# Shaping a nanobody against a DUF4258 protein

The target is a bacterial DUF4258 domain-containing protein. Its site combines an arginine-rich helical face, several strands and their neighbouring loops.

Target sequence: MEIIYRQHAIKRMHERGISEEEIEQAIASGAVIENYPNDTPFASALLLGMAGARAIHVVFADDFQDDIRIIITVYVPDCTIWNEDLKTRRQI

The binder is a 116-residue nanobody, starting from: QVQLQESGGGLVQAGGSLRLSCVASGRSIERDETVWFRQAPGKERKFVAAIDLGQPFYAESVKGRFTISRDNAKNTVHLQMNSLKPEDTAVYYCHSESLTSLDDYWGKGTQVTVSS

Predicted complex (target, then binder):
Amino acid sequence: MEIIYRQHAIKRMHERGISEEEIEQAIASGAVIENYPNDTPFASALLLGMAGARAIHVVFADDFQDDIRIIITVYVPDCTIWNEDLKTRRQI
Amino acid sequence: QVQLQESGGGLVQAGGSLRLSCVASGRSIERDETVWFRQAPGKERKFVAAIDLGQPFYAESVKGRFTISRDNAKNTVHLQMNSLKPEDTAVYYCHSESLTSLDDYWGKGTQVTVSS
């Protein structure tokens, strides 16, 4: 499966100091924490993974016809938005 | 046909507030990455704030003054601008990009003018 990055994902990586290696590590050992099956043209998901001690959220979609994984955005989860497990959003 | 329409711009005194809206039609932007940019006369278009599934993100020059938010029921992204300064004067554009395609859409912009 080929991995491609959107330009906005690349910009977020640079702004946040997140490398391709860190994203690959997070994907390899991480887990999907939300699914968006109704996204078009491809279903997307939010993954929580670790690069060393660094928790990273990765938003991606898979194009199974072309065997491509599209990285949509990446960030370090903000604890003011996410609960301590970094898997569920804080309720207000 | 997908369209984005900005509104809420205008003339305001320094220290004042404005609330911009970017209303989308033709598709849901609930899980798009929606970004506000601004362009001052004779300057390059600059990033202001973004919202996506994860969290809001802000340019350093607007942190603490501007708040981006999304109203899914109205298919609208807002930019609350407080403590406005003359250097915030610009045309403000919204941009929305689908999470799962490379399709992206721009609004036509709304003028914000902050007088000293």

All structures and binding effects here are computed predictions, not experimental measurements. Residues are numbered sequentially along each chain, without an antibody scheme.

Initially, the binder's CDR1 forms salt bridges with target D39 and R12, CDR2 lies near target T73 and Y75, and CDR3 meets target R6 and I72. Every mutation is made in the binder, on the running best, and is carried forward only if the design improves on it.

## The helical face and neighbouring strands

F57→L leaves predicted binding about the same. In CDR2, phenylalanine rests against target E15, while leucine also reaches target R12 and R16. Nearby binder residues gain contacts too, but the broader footprint brings no advantage, so F57 stays.

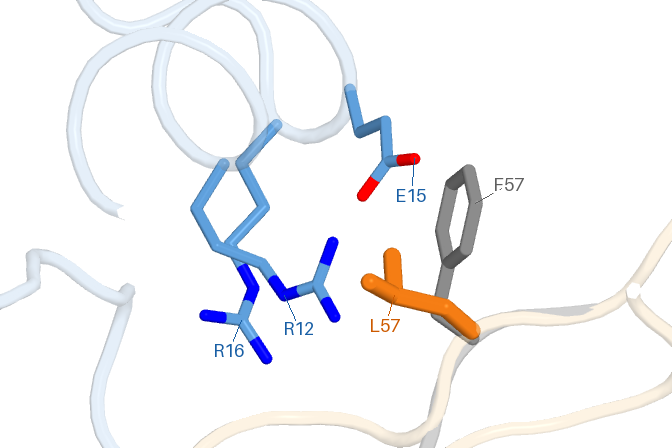
F57→L, with the old side chain in gray overlaid on the new pose, the new one in orange, and target R12, E15 and R16 in blue. Each close-up shows one of several predicted models, with close polar atoms joined by dashes; a bond that most other predictions lack is treated as absent in the text.

R31→W is predicted to impair binding. This CDR1 arginine lies against target Y36 and pairs with target D39. The mutant cannot be placed reliably, but losing the salt bridge is a plausible cost.

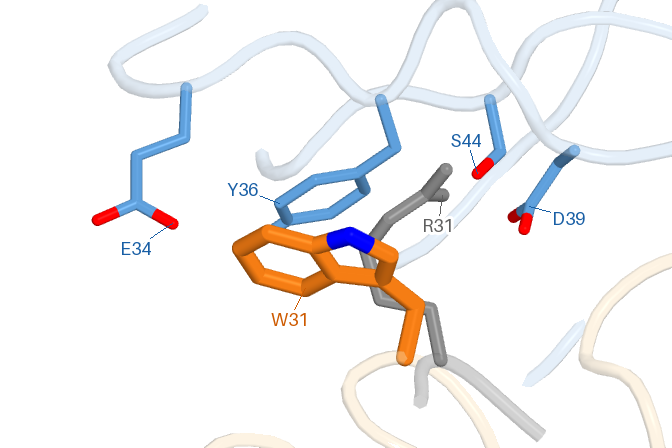
R31→W beside target Y36 and D39.

E33→D with D52→S comes out behind in the prediction. Binder E33 hydrogen-bonds to target H8 and pairs with target R12, while binder D52 hydrogen-bonds to target T73. Shorter side chains may not reach these partners, though the new geometry is uncertain and neither mutation is isolated.

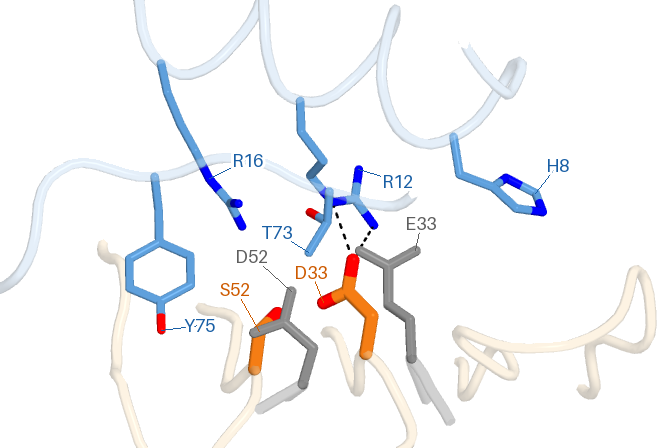
E33→D and D52→S with target H8, R12 and T73.

L99→N is expected to give a weaker binder. The CDR3 leucine contacts target I72 and bonds through its backbone to target R6. No dependable arrangement emerges for asparagine, whose amide probably suits that hydrophobic contact poorly.

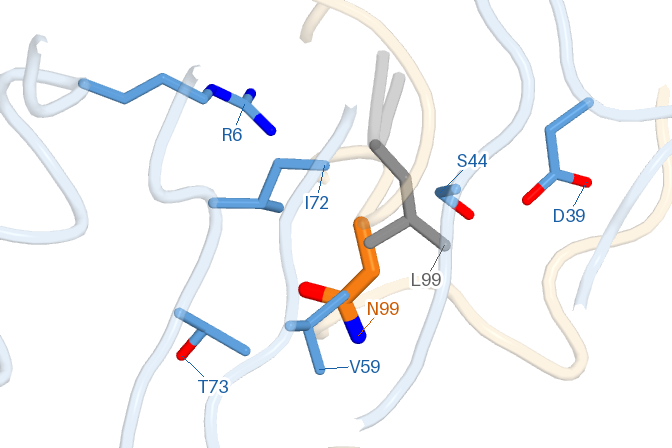
L99→N near target R6, I72 and T73.

Together, A50→V, D52→S and F57→W are predicted to diminish binding. The original residues respectively graze target R12, bond to target T73 and lean on target E15. Crowding in CDR2 is possible, but without a trustworthy placement the cause stays open.

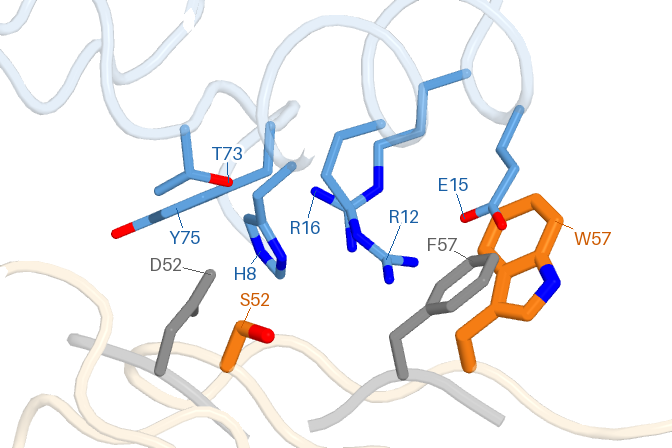
F57→W and D52→S with target R12, E15 and T73.

The design with D52→R, L99→M and T100→A falls behind in the prediction. Binder D52 bonds to target T73, binder L99 and T100 share target I72, and the threonine also bonds to target T40's backbone. All these contacts are put at risk, and the mutant's position is unresolved.

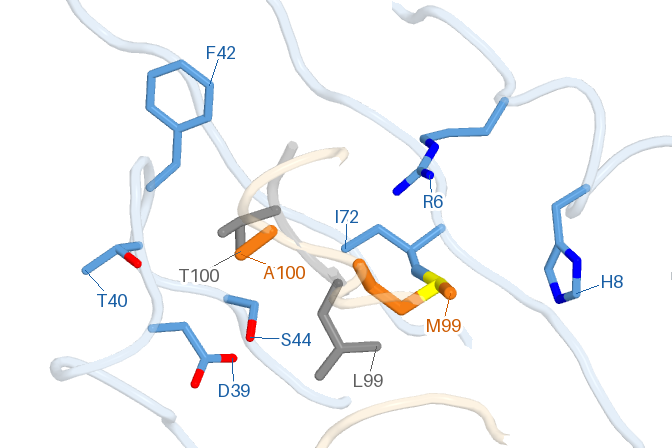
T100→A and L99→M near target D39, T40, S44 and I72.

## Around target Y75, R6 and H8

D52→V with S101→D is predicted to improve binding, and becomes the running best. Valine trades the hydrogen bond to target T73 for nonpolar contact with target Y75. Binder position 101, previously just brushing target R6 and P41, now bonds to that arginine through its backbone, and binder E33 gains a salt bridge to target R16. Either mutation could be responsible.

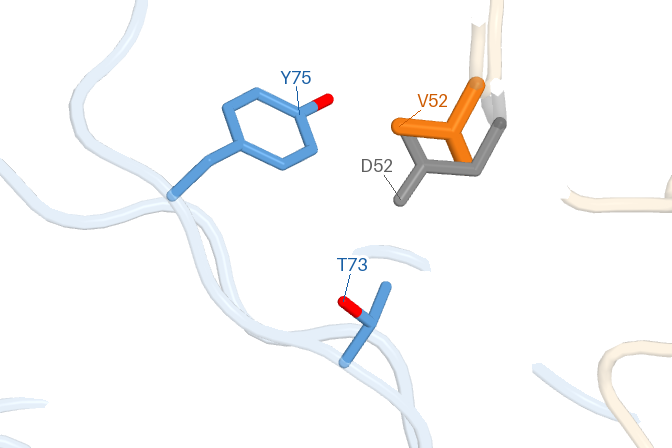
D52→V beside target T73 and Y75.

D101→Q comes out about level in the prediction, so aspartate remains. A hydrogen bond to target T40 replaces the backbone bond to target R6, apparently an even exchange.

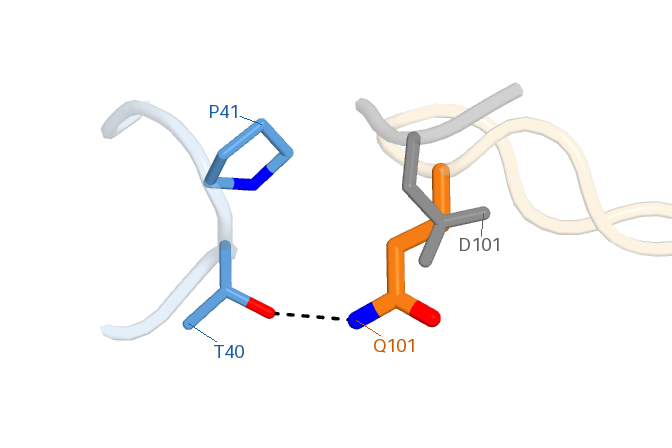
D101→Q beside target T40 and P41.

Combining F57→I and D101→G is predicted to impair binding. Binder F57 now sits against target R16 and Y75, while binder D101 holds target R6 by its backbone. Glycine could loosen CDR3, or isoleucine could fit poorly, but the modelled complex is too uncertain to say.

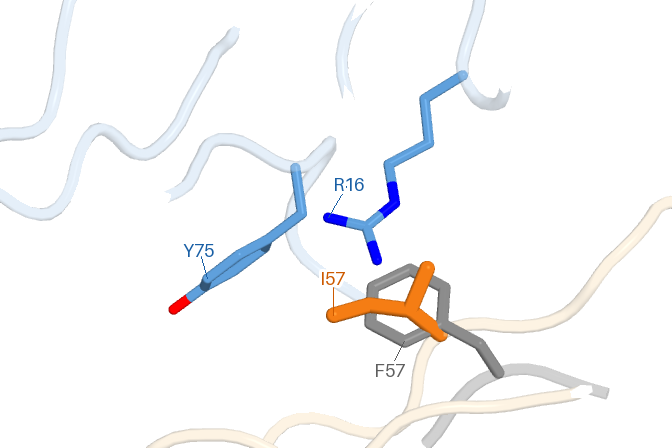
F57→I with target R16 and Y75.

E97→Y is predicted to boost binding and is kept. Glutamate pairs with target R6 and hydrogen-bonds to target H8; tyrosine hydrogen-bonds to the arginine and still lies against the histidine. An aromatic surface there seems to outweigh losses that include two CDR3 backbone bonds to target R6 and binder E33's salt bridge with target R12.

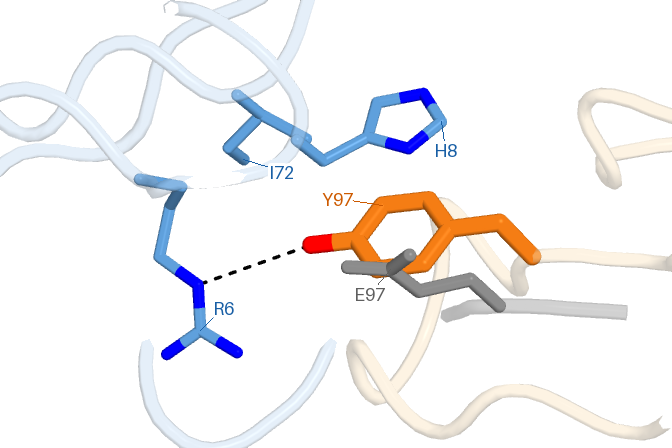
E97→Y among target R6, H8 and I72.

With L99→I, the design is expected to be a weaker binder. The side chain's contact shifts from target T73 to I72, while binder L102 loses target I72 and CDR2 sheds contacts with target Y75 and I81. Branching closer to the backbone may alter how the nanobody seats.

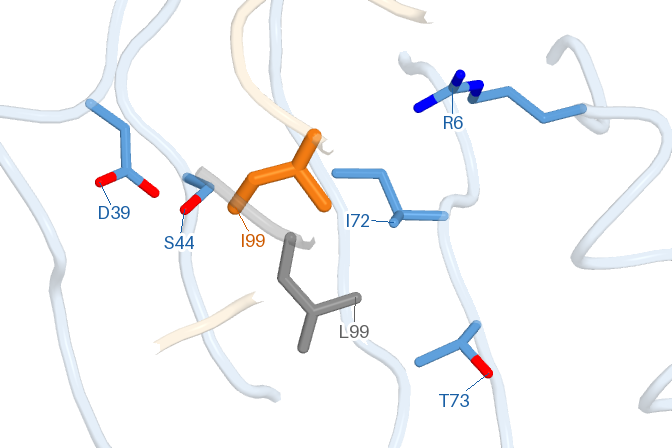
L99→I near target I72 and T73.

## The CDR1 and CDR2 contacts

R31→V plus P56→L comes out behind in the prediction. Valine still touches target Y36 and D39 but cannot form the salt bridge, and leucine only skims target I81, where proline sits snugly. Both losses may contribute.

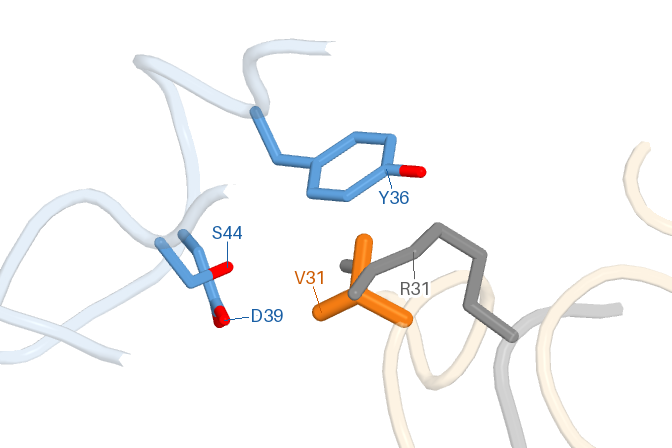
R31→V with target Y36, D39 and S44.

G54→V is predicted to diminish binding. Glycine hardly reaches target I81, whereas valine contacts target I81, W82 and R89. However, binder L53 loses target Y75 and its backbone bond to target R89, and binder Q55 loses target I81. The added bulk seems to dislodge its neighbours.

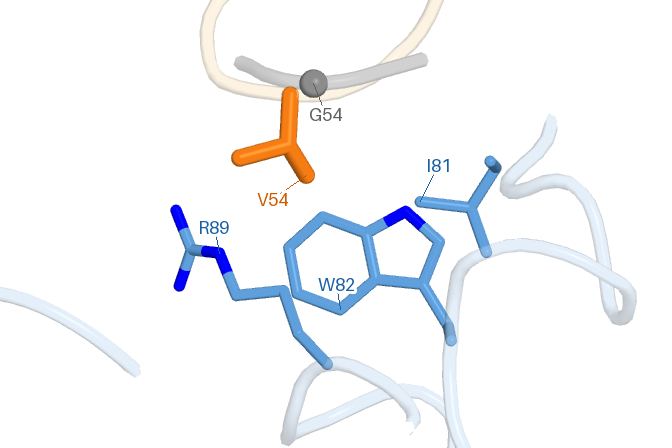
G54→V among target I81, W82 and R89.

F57→R comes out far behind in the prediction. A ring lying against target R16 and Y75 gives way to a positive charge beside an arginine-rich helix. Repulsion is a reasonable inference, although the mutant has no reliable binding mode.

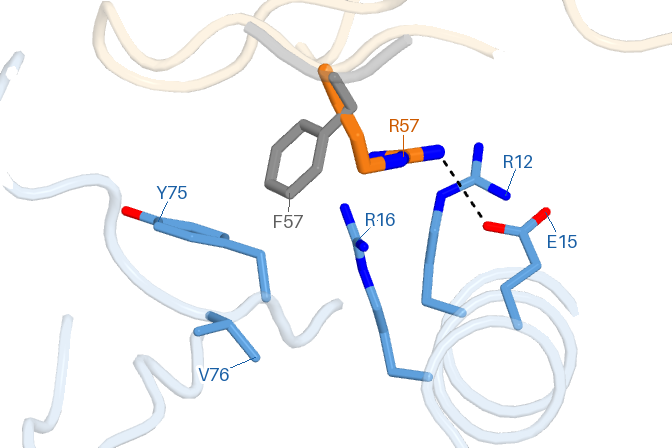
F57→R near target R12, E15, R16 and Y75.

R31→F, L53→G and F57→I together are expected to make a much weaker binder. They remove the charge that pairs with target D39, the leucine against target L46 and Y75, and the ring against target R16. The resulting complex is poorly defined, and the individual costs cannot be separated.

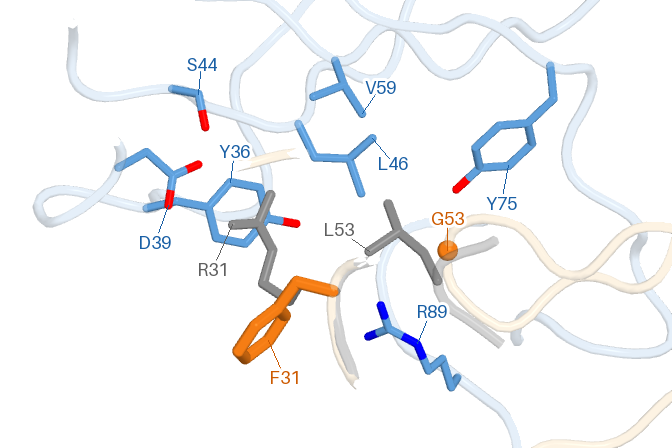
L53→G and R31→F, overlaid on the earlier design's pose, with target Y36, D39, L46 and Y75.

## CDR3 and the target's D39–P41 loop

L102→Y comes out ahead in the prediction and is carried forward. Tyrosine keeps leucine's contacts with target R6 and I72, though not its backbone bond to the arginine, and binder L99 regains target I72. The larger side chain may cover this patch better, offsetting hydrogen bonds also lost at binder Y97 and T100.

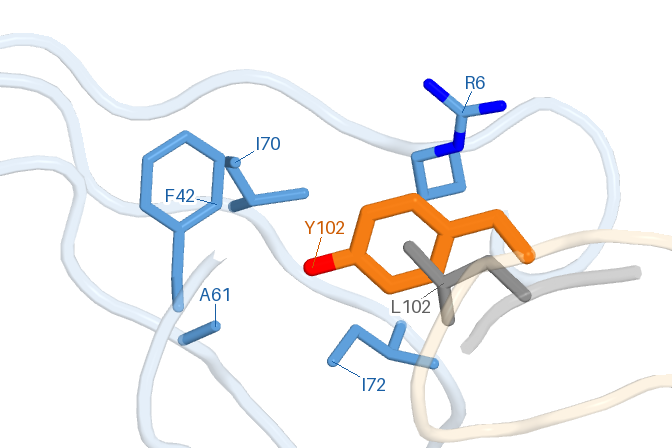
L102→Y near target R6, F42 and I72.

T100→Y is predicted to impair binding severely. Threonine touches target D39; tyrosine keeps that contact and adds packing and a backbone hydrogen bond with target T40. These contacts do not explain the result.

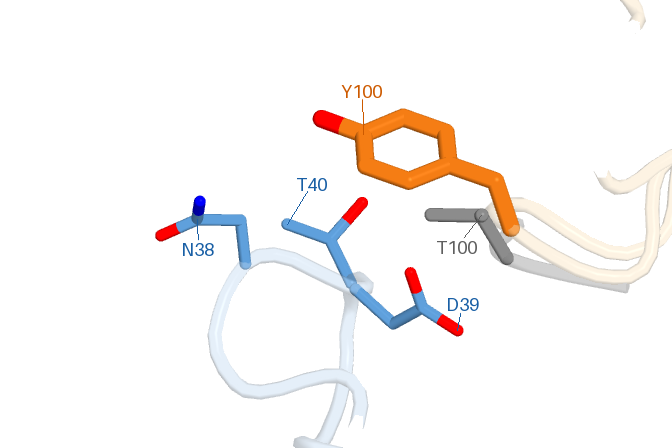
T100→Y beside target N38, D39 and T40.

D103→S is expected to give a stronger binder and joins the running best. Neither residue contacts the target consistently, so the effect may be indirect, through loop shape or charge.

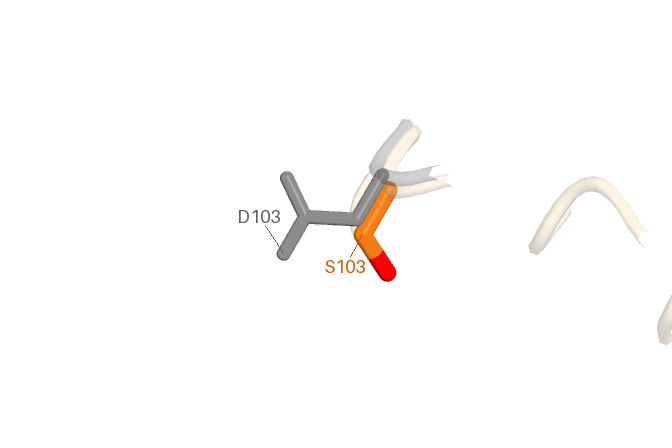
D103→S, with no target residue close enough to draw.

F57→T, Y97→F and Y102→K are jointly predicted to improve binding, and all are kept. Threonine retains target R16 but loses target Y75, while phenylalanine holds target H8 and adds target I72. Lysine preserves contact with target R6 and I72 and bonds to target T40's backbone, as suits a long chain with a polar tip. Binder F47, in the framework, also reaches target E15. No single mutation can take the credit.

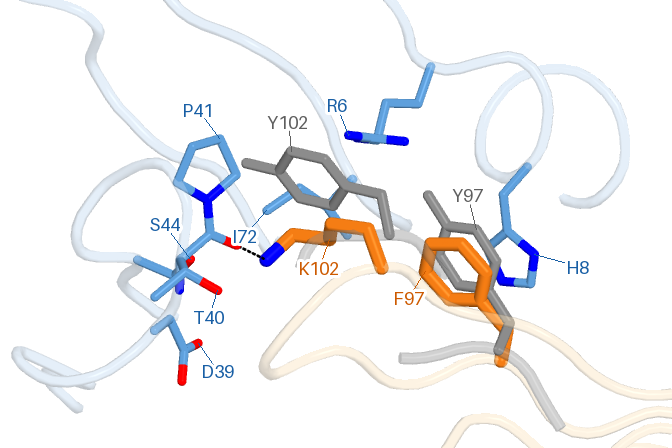
Y102→K and Y97→F with target R6, H8, T40 and I72.

## The interface as a whole

The overall best design carries D52→V, F57→T, E97→F, S101→D, L102→K and D103→S, and comes out far ahead of the start in the prediction, with a confidently modelled interface.

Its sequence: QVQLQESGGGLVQAGGSLRLSCVASGRSIERDETVWFRQAPGKERKFVAAIVLGQPTYAESVKGRFTISRDNAKNTVHLQMNSLKPEDTAVYYCHSFSLTDKSDYWGKGTQVTVSS

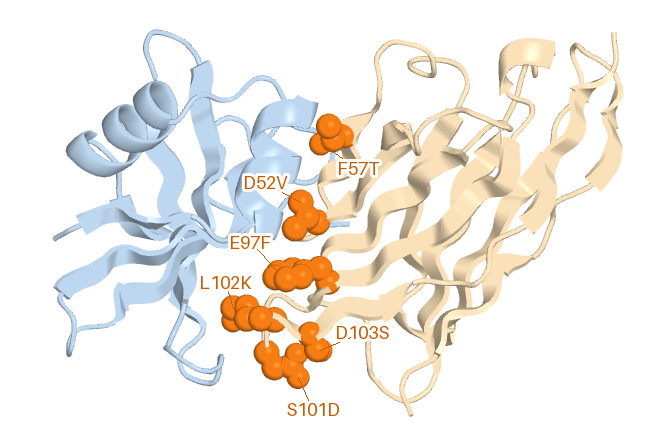
The final complex, with the target pale blue, the binder pale orange and side chains that differ from the start as orange spheres.

In CDR1, the predictions favor complementary charges: binder R31 against target Y36 and D39, and binder E33 among target H8, R12 and R16, although that glutamate is never changed alone. In CDR2, they favor hydrophobic V52 and L53 against target Y75 and L46, with glycine at binder position 54 and binder Q55 bonding to target D78. Binder position 57 accepts phenylalanine, leucine or, alongside other mutations, threonine, all uncharged beside target R16.

In CDR3, the predictions favor an aromatic residue at 97 against target H8, tyrosine or lysine at 102 across target R6 and I72, and serine over aspartate at 103. Binder T100 is worth keeping, as is binder L99, despite having no clear contact in the final model.

The mutations to avoid are arginine at binder position 57, tyrosine at 100, valine at 54, asparagine or isoleucine at 99, and loss of the charge at 31. On this surface, extra contacts alone do not ensure stronger predicted binding.